# Reading a nanobody interface on the toxin YoeB

The target was a YoeB family toxin from Loigolactobacillus, part of a type II toxin-antitoxin system. The site lay where a strand near its N-terminus ran beside a helix rich in acidic residues.

Target sequence: MGNFKVLEHHSITKQRTKLAQAQLLNIYEHILDQLADNPFTQNYQMELLEPRNKRPKTYSMRINNQHRVVYTVDKATKTVRVWSAWTHYEKTVKQLKQ

Starting nanobody (VHH) sequence: QVQLQESGGGLVQPGGSLRLSCAASGSTSSILGMGWYRQVPGKERELVATITSSGDTYFADSARGRFTISRGNAKNTVYLQMNNLKPEDTAVYYCWSRWYLGGYYTTWGQGTQVTVSS

Co-folded model of the target and the binder:
């Protein structure tokens, strides 16, 4: 399986603090491990987010019912970029559209 | 780069114990955590246990209470102590490492077979 490099957007630093306070940092880090191993698996209720014709495609994996890891994948460079881990799906989608 | 080598697998009777070892080499100062996954043929790999460089541990529900994970003195070796083994624990066990060098990566070992059978 490919070894993907995972890069966190700089805003994740504050979100990691919130995740730790909510006792969710462990599952977030396990999701990062999954992304580094295979970002296209169906684990963690992985979804392709709307709009599906936008490039790069945006995906999510669920931390819990409230929070998702939102990410994009560059296959050519084997790089995953994590854009958000604390924001609800609807809010994150609006931010990417802006 | 990080390389991993597992050892300690084998055949054991139900109720028995095994201790798996995993030695890391290469860019070992970059390691953020190590641990174990296991895989039954035809199924996806599943997490068993992890330990971070700071010593924090995590166990899957199937392992909690029966398995322990620890690090060697040099922090480049991890051990999985498996007690009260059940036939359901039969799998290939893979050592795994999370490491950081300009980004997060994972590395897998080659795997070691654990068979629990009477």
């Amino acid at each position: 399986m490919g070894n993907f490099k995972v890069l966190e957007h700089h805003s994740i630093t504050k979100q990691r603090t919130k995740l730790a306070q909510a006792q969710l940092l462990n599952i977030y880090e396990h999701i990062l491990d999954q992304l580094a191993d295979n970002p296209f698996t169906q684990n963690y209720q992985m979804e392709l987010l709307e709009p599906r014709n936008k490039r790069p495609k945006t995906y999510s994996m669920r931390i819990n019912n409230q929070h998702r890891v939102v990410y994009t994948v560059d296959k050519a460079t084997k790089t995953v970029r994590v854009w958000s881990a604390w924001t609800h799906y609807e809010k994150t989608v609006k931010q990417l559209k802006q | 780069q990080v390389q991993l080598q597992e050892s300690g697998g084998g055949l054991v009777q139900p109720g028995g114990s095994l201790r798996l070892s995993c030695a890391a080499s290469g860019s070992t100062s970059s390691i953020l955590g190590m641990g174990w996954y296991r895989q039954v043929p035809g199924k996806e790999r599943e997490l068993v246990a992890t330990i971070t460089s700071s010593g924090d541990t995590y166990f899957a529900d199937s392992a909690r209470g029966r398995f322990t994970i620890s690090r060697g003195n040099a922090k480049n070796t991890v051990y999985l102590q498996m007690n009260n083994l059940k036939p359901e624990d039969t799998a290939v066990y893979y050592c795994w490492s999370r490491w950081y060098l300009g980004g997060y990566y994972t590395t897998w070992g080659q795997g070691t077979q654990v068979t629990v059978s009477s």

Residues are numbered sequentially along each chain, without an antibody numbering scheme. No experiments informed this work: structures and binding effects alike were computed predictions.

At the start, the nanobody's CDR3 loop made most of the contacts. Its Tyr104 and Tyr105 met the target's strand, while Trp96, Arg98 and Thr106 gathered around the target's helical Asp33. The binder's Tyr58, in CDR2, and Trp108, in the framework, also reached the target. Each mutant was compared with the parent, meaning the best design up to that point.

## The CDR3 turn and the CDR2 flank

Changing glycine 102 to aspartate left the modelled likelihood of binding about the same. This CDR3 glycine had only grazed the target's Lys5 and Leu7, whereas aspartate formed a salt bridge with Lys5. Elsewhere, the binder's Trp108 gained packing against the target's Met1, and Tyr104 lost its packing against the target's Val6. Exposed salt bridges often gain little over contact with water, which may explain the tie. The parent was kept.

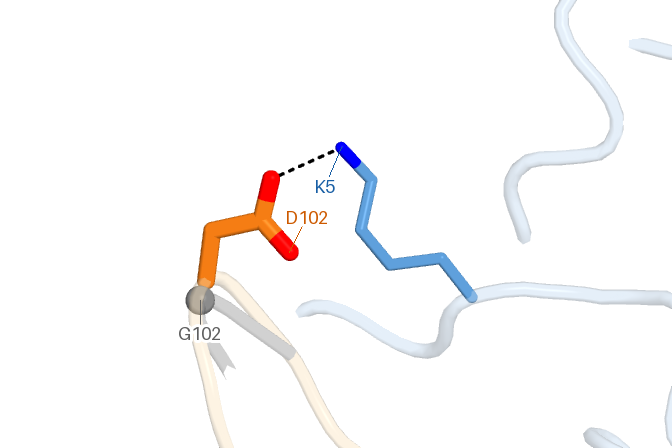
Glycine 102 to aspartate beside Lys5, with the old side chain in gray, the new one in orange and target residues in blue. Here and below, any dashes link polar atoms that lie close in one sampled model; the text follows the consensus of the predictions, so the two can differ.

Serine 54 to aspartate, together with threonine 106 to asparagine, gave a mutant that the model found far less likely to bind. Ser54, in CDR2, had no stable contact, while Thr106 had rested against the target's Asp33 and Ala36. The mutant could not be placed reliably. A more polar residue at 106 or added negative charge might have been responsible, but the pair could not be separated.

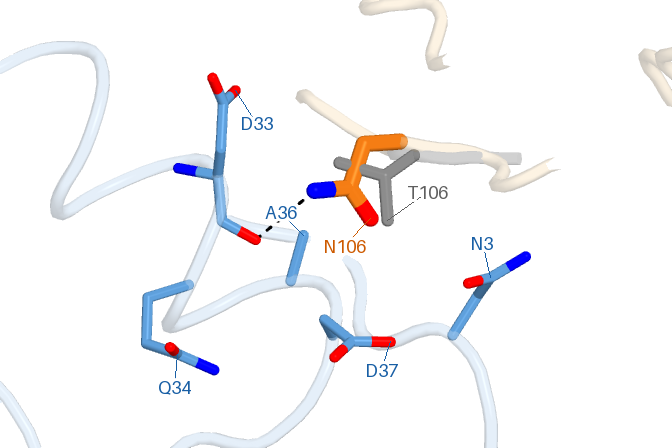
Threonine 106 to asparagine, with the target's Asn3, Asp33, Gln34, Ala36 and Asp37.

With glycine 103 changed to serine, predicted binding became much less likely. The CDR3 glycine had lightly brushed the target's Lys5, Val6 and Leu7, and the mutant had no dependable pose. Glycine permits backbone angles that other residues resist, so the loop may have needed that freedom.

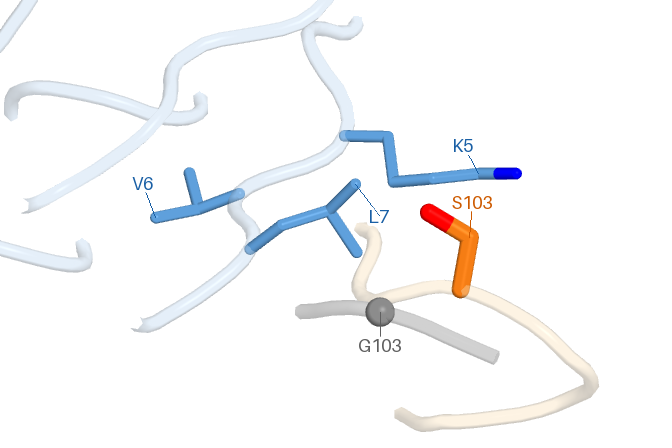
Glycine 103 to serine, overlaid on the parent's pose near the target's Lys5, Val6 and Leu7.

Tyrosine 104 to isoleucine also made binding far less likely, by the model. Tyr104 had formed a backbone-to-backbone hydrogen bond with the target's Val6, packed against Val6 and Glu8, and hydrogen-bonded to Glu8 and Arg16. The mutant's placement was uncertain. A short, branched hydrocarbon probably lacked the reach and the polar tip this position used.

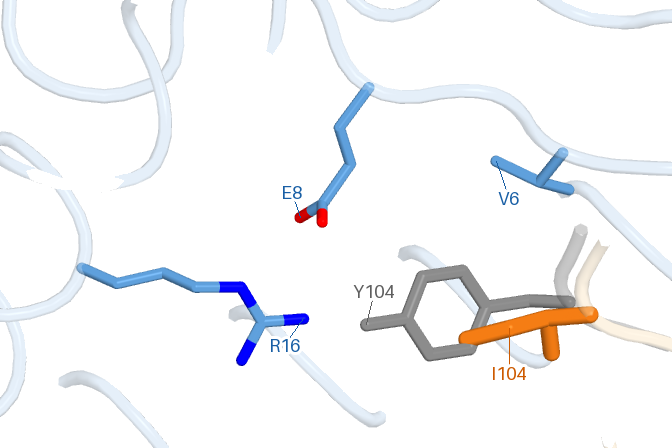
Tyrosine 104 to isoleucine, overlaid on the parent's pose with the target's Val6, Glu8 and Arg16.

The model rated tyrosine 58 to asparagine as much less likely to bind. The CDR2 ring had lain against the target's Asn26 and His30, and no trustworthy pose emerged with asparagine. The contacts alone could not show whether losing the ring or introducing the amide mattered more.

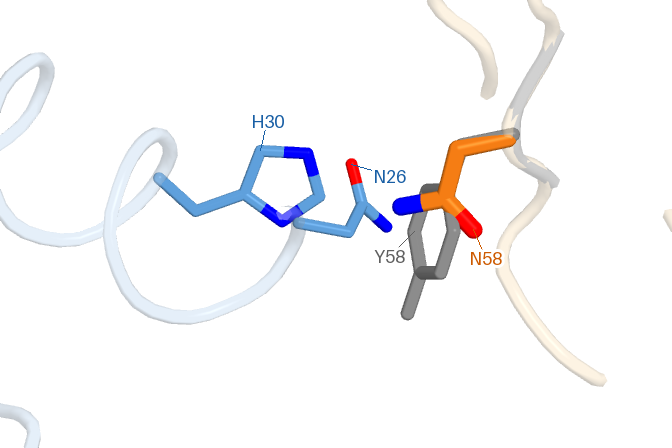
Tyrosine 58 to asparagine, overlaid on the parent's pose by the target's Asn26 and His30.

Glycine 102 to tyrosine lowered the predicted chance of binding. The glycine's faint contact with the target's Lys5 and Leu7 gave way to a complex the model was unsure of. Since aspartate had been tolerated, this position could evidently take a side chain, but perhaps not a bulky ring.

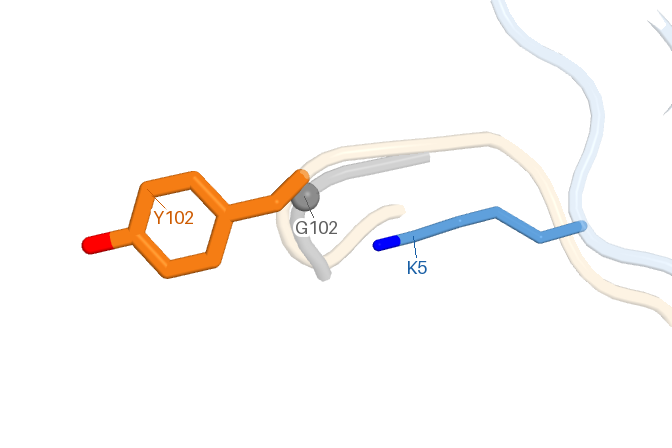
Glycine 102 to tyrosine next to the target's Lys5.

When glycine 103 became glutamine, the mutant was far less likely to bind in the model. Where glycine had skimmed the target's strand, no reliable arrangement was found. With both a small and a long side chain disfavored, the likely requirement was glycine itself, for its flexibility or its lack of bulk. The starting design remained the parent.

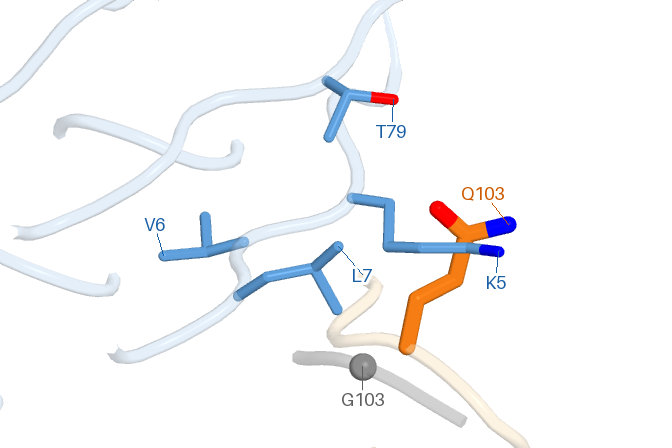
Glycine 103 to glutamine, overlaid on the parent's pose with the target's Lys5, Val6, Leu7 and Thr79.

## Along the target's acidic helix

Threonine 52 to serine, combined with threonine 106 to valine, made the nanobody more likely to bind, by the model. Neither residue at CDR2 position 52 held a steady contact. Val106 kept threonine's packing against the target's Asp33 and Ala36 and extended it to Asp37. Valine has threonine's shape with a methyl in place of the hydroxyl, which plausibly suited the surface around Ala36, although neither substitution was tested alone. Both were carried into the new parent.

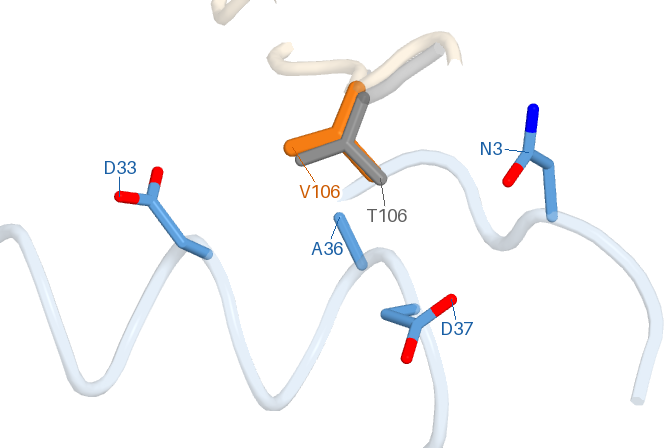
Threonine 106 to valine among the target's Asn3, Asp33, Ala36 and Asp37.

Valine 106 to histidine sharply reduced the modelled likelihood of binding. Valine had fitted against the target's Asp33, Ala36 and Asp37, but the histidine mutant had no convincing pose. A larger, polar ring was probably a poor match for that close fit against the helix.

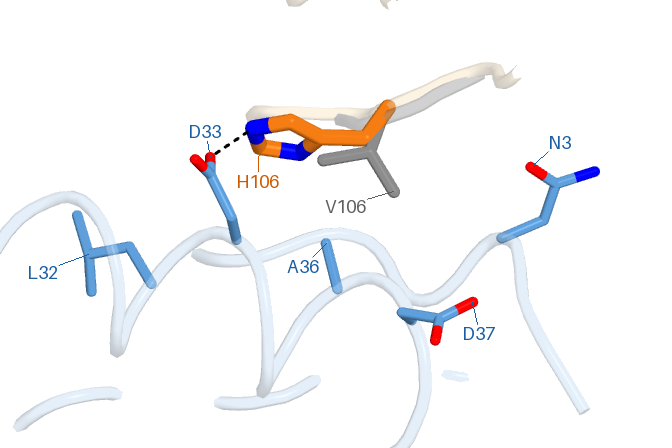
Valine 106 to histidine, with the target's Asn3, Leu32, Asp33, Ala36 and Asp37.

A mutant carrying tyrosine 58 to threonine and tyrosine 105 to asparagine was predicted to be far less likely to bind. In the parent, Tyr58 had leaned on the target's His30 and Tyr105 on its Lys5. The model could not position the mutant with confidence, and because both rings went at once, neither loss could be singled out.

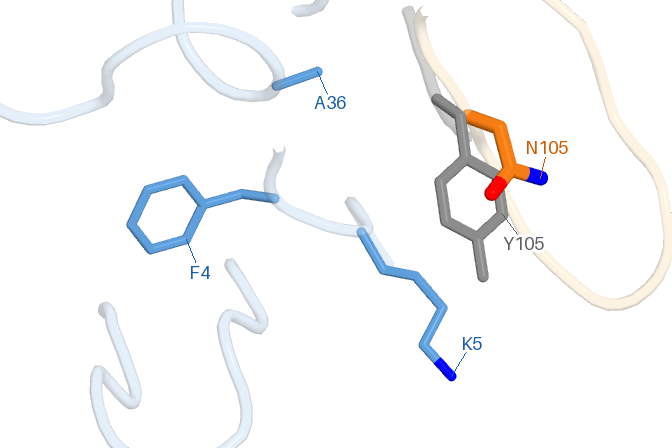
Tyrosine 105 to asparagine, overlaid on the parent's pose near the target's Phe4, Lys5 and Ala36.

Tyrosine 58 to serine, on its own, was about as likely to bind as the parent, by the model. The packing against the target's His30 disappeared, and serine made no lasting contact. The ring therefore seemed dispensable in this parent, which cast suspicion on position 105 in the previous mutant. The contacts did not explain why asparagine had fared so differently in the starting design. Tyr58 was retained.

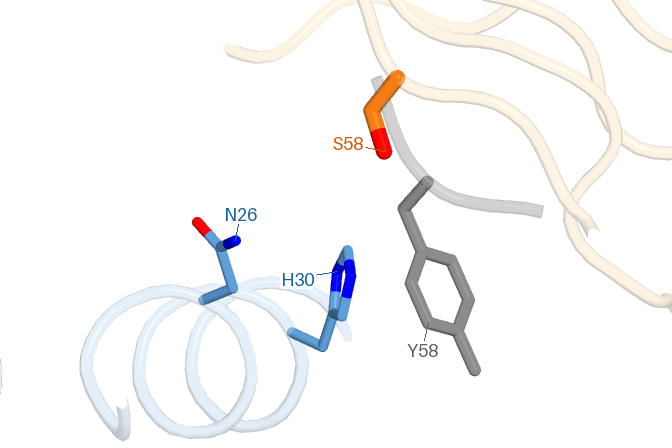
Tyrosine 58 to serine near the target's Asn26 and His30.

Tyrosine 104 to arginine raised the predicted likelihood of binding. In this parent, the tyrosine had packed against the target's Val6 and Leu32 and hydrogen-bonded to Asp33. Arginine preserved that packing and the backbone hydrogen bond to Val6, while forming salt bridges with Glu29 and Asp33 and a hydrogen bond to the backbone of Glu29. Its long stem and charged tip offered what isoleucine could not, and apparently outweighed the nearby like charge of the target's Arg16. This mutant became the parent.

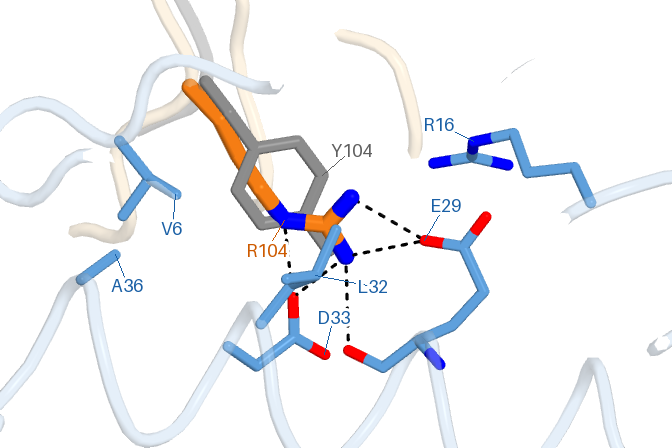
Tyrosine 104 to arginine amid the target's Val6, Arg16, Glu29, Leu32, Asp33 and Ala36.

After arginine 98 was changed to tyrosine, the model considered binding far less likely. This CDR3 arginine had formed a salt bridge with the target's Asp33, and the mutant yielded no reliable complex. A neutral ring presumably could not replace a positive charge facing the acidic helix, even with Arg104 present.

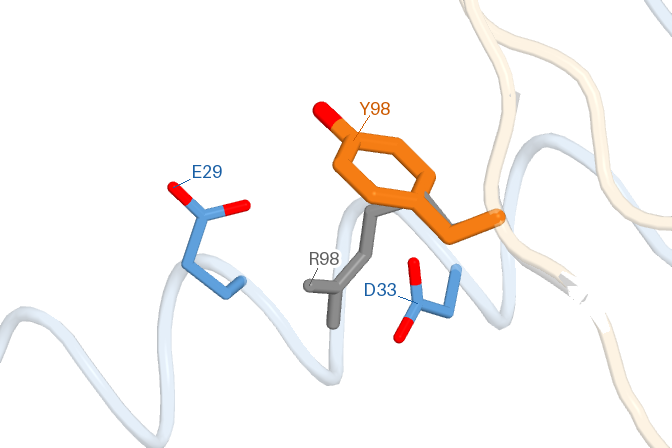
Arginine 98 to tyrosine, overlaid on the parent's pose with the target's Glu29 and Asp33.

## The outer loops and the target's N-terminus

Glycine 33 to valine, in the nanobody's CDR1, gave a mutant more likely to bind according to the model. Neither residue made a steady contact with the target, so the contacts did not account for the gain. Valine may have stiffened the backbone or supported neighboring loops, but that was conjecture. The substitution was carried forward in the new parent.

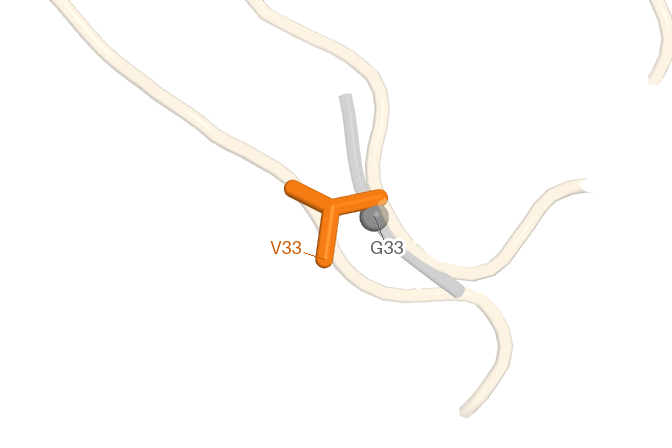
Glycine 33 to valine in the binder, with no target residue close enough to be drawn.

Threonine 107 to lysine was less likely to bind, as modelled. The CDR3 threonine had hydrogen-bonded to the target's Asn3, whereas lysine lay against Met1 instead. Trading a short, well-placed polar group for a flexible chain beside the target's terminus seemed a poor exchange.

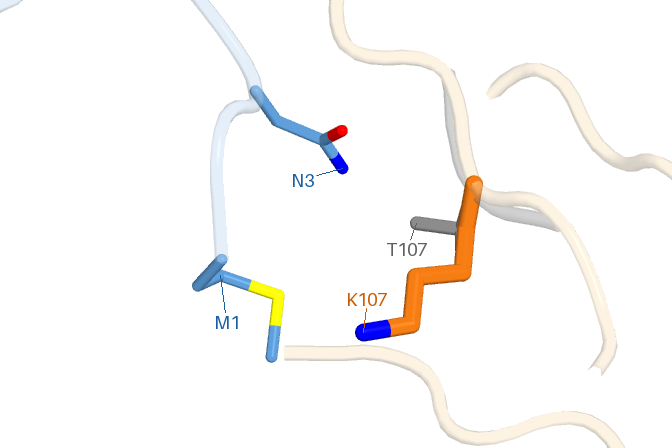
Threonine 107 to lysine by the target's Met1 and Asn3.

Serine 54 to glycine made no real difference to the predicted chance of binding. Position 54 had no persistent target contact either way, although the binder's Trp108 picked up packing against the target's Met1. The serine side chain appeared to contribute little, and the parent stayed as it was.

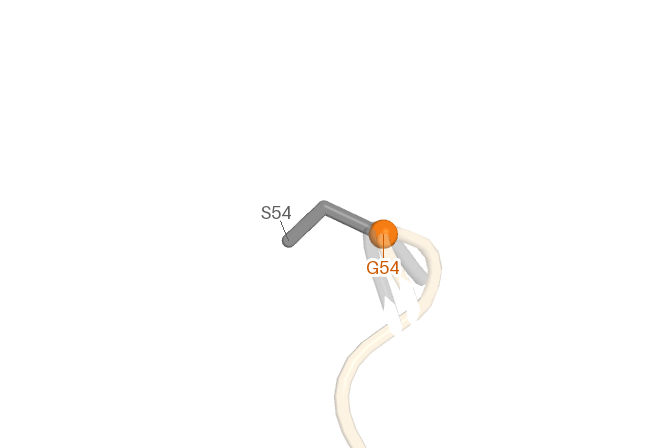
Serine 54 to glycine in the binder, with no target residue within drawing range.

For tyrosine 105 to aspartate, the model indicated that binding was much less likely. Tyrosine had packed against the target's Phe4 and Lys5. Aspartate still touched Lys5 and formed a salt bridge with it, but lost Phe4. The broad aromatic surface was probably worth more than the charge pair, a reading consistent with the earlier mutant containing Asn105.

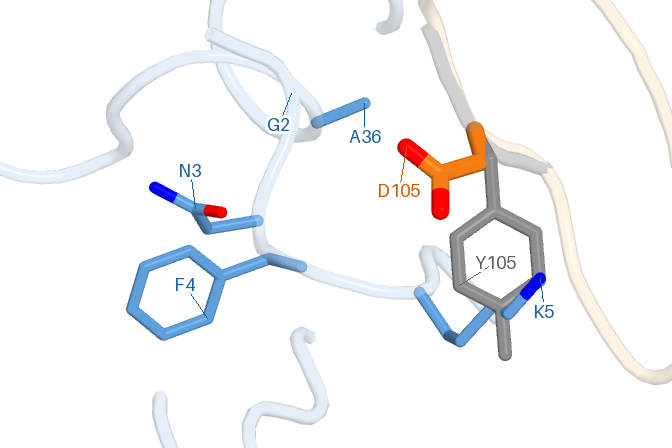
Tyrosine 105 to aspartate, with the target's Gly2, Asn3, Phe4, Lys5 and Ala36.

## Around the target's Asp33

Glycine 102 to methionine with valine 106 to histidine left the nanobody far less likely to bind, by the model. Gly102 had barely reached the target's Lys5 and Leu7, while Val106 had packed against Asp33, Ala36 and Asp37 and bonded through its backbone to Asn3. The mutant's pose was unreliable. Histidine alone had already caused a large drop, so little could be inferred about methionine.

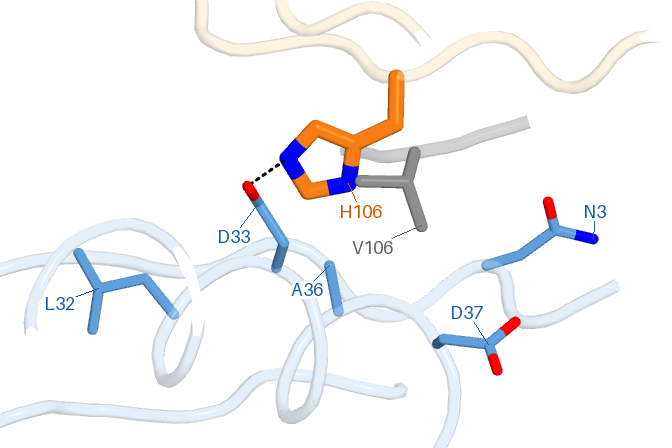
Valine 106 to histidine beside the target's Asn3, Leu32, Asp33, Ala36 and Asp37.

Pairing arginine 98 to asparagine with valine 106 to arginine made modelled binding much less likely. The parent had Arg98's salt bridge to the target's Asp33 and Val106's close fit on the helix, whereas the mutant could not be placed with any certainty. Moving the positive charge to position 106 did not compensate. Either substitution could have been harmful, given the single mutants at these positions, and neither was kept.

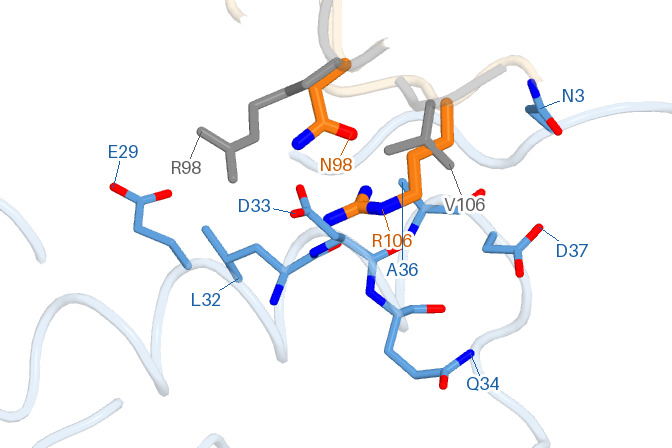
Valine 106 to arginine and arginine 98 to asparagine, overlaid on the parent's pose with the target's Asn3, Glu29, Leu32, Asp33, Gln34, Ala36 and Asp37.

## What the site asked of a binder

The best design combined glycine 33 to valine, threonine 52 to serine, tyrosine 104 to arginine and threonine 106 to valine. By the model, it was far more likely to bind than the starting nanobody, and its interface was predicted with confidence.

Final sequence: QVQLQESGGGLVQPGGSLRLSCAASGSTSSILVMGWYRQVPGKERELVATISSSGDTYFADSARGRFTISRGNAKNTVYLQMNNLKPEDTAVYYCWSRWYLGGRYVTWGQGTQVTVSS

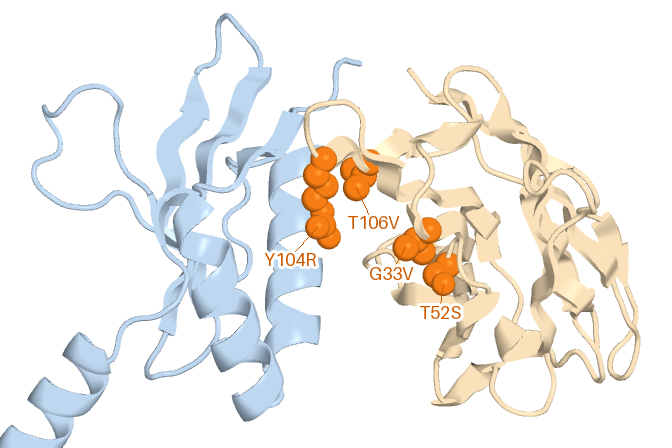
The whole final complex, with the target in pale blue, the binder in pale orange and the side chains that differ from the start as orange spheres.

The predictions favored an interface carried by CDR3, with positive charge directed at the target's acidic helix. Arg98 paired with Asp33, and Arg104 reached Glu29 and Asp33 while its backbone bonded to the target's Val6. Next to these, the model preferred an aromatic residue at 105 over the target's Phe4 and Lys5, a compact valine at 106 against Ala36, and threonine at 107 to bond with Asn3. The binder's Trp96 packed against Asp33 and Trp108 hydrogen-bonded to Asp37, though neither was varied. Away from the target, valine was favored at binder position 33 for reasons the contacts did not reveal.

The predictions argued against replacing Gly103, removing the charge at 98, placing a bulky ring at 102 or 106, or putting a short hydrophobic side chain at 104. They also gave no reason to pursue a salt bridge with the target's Lys5, least of all at the expense of Tyr105.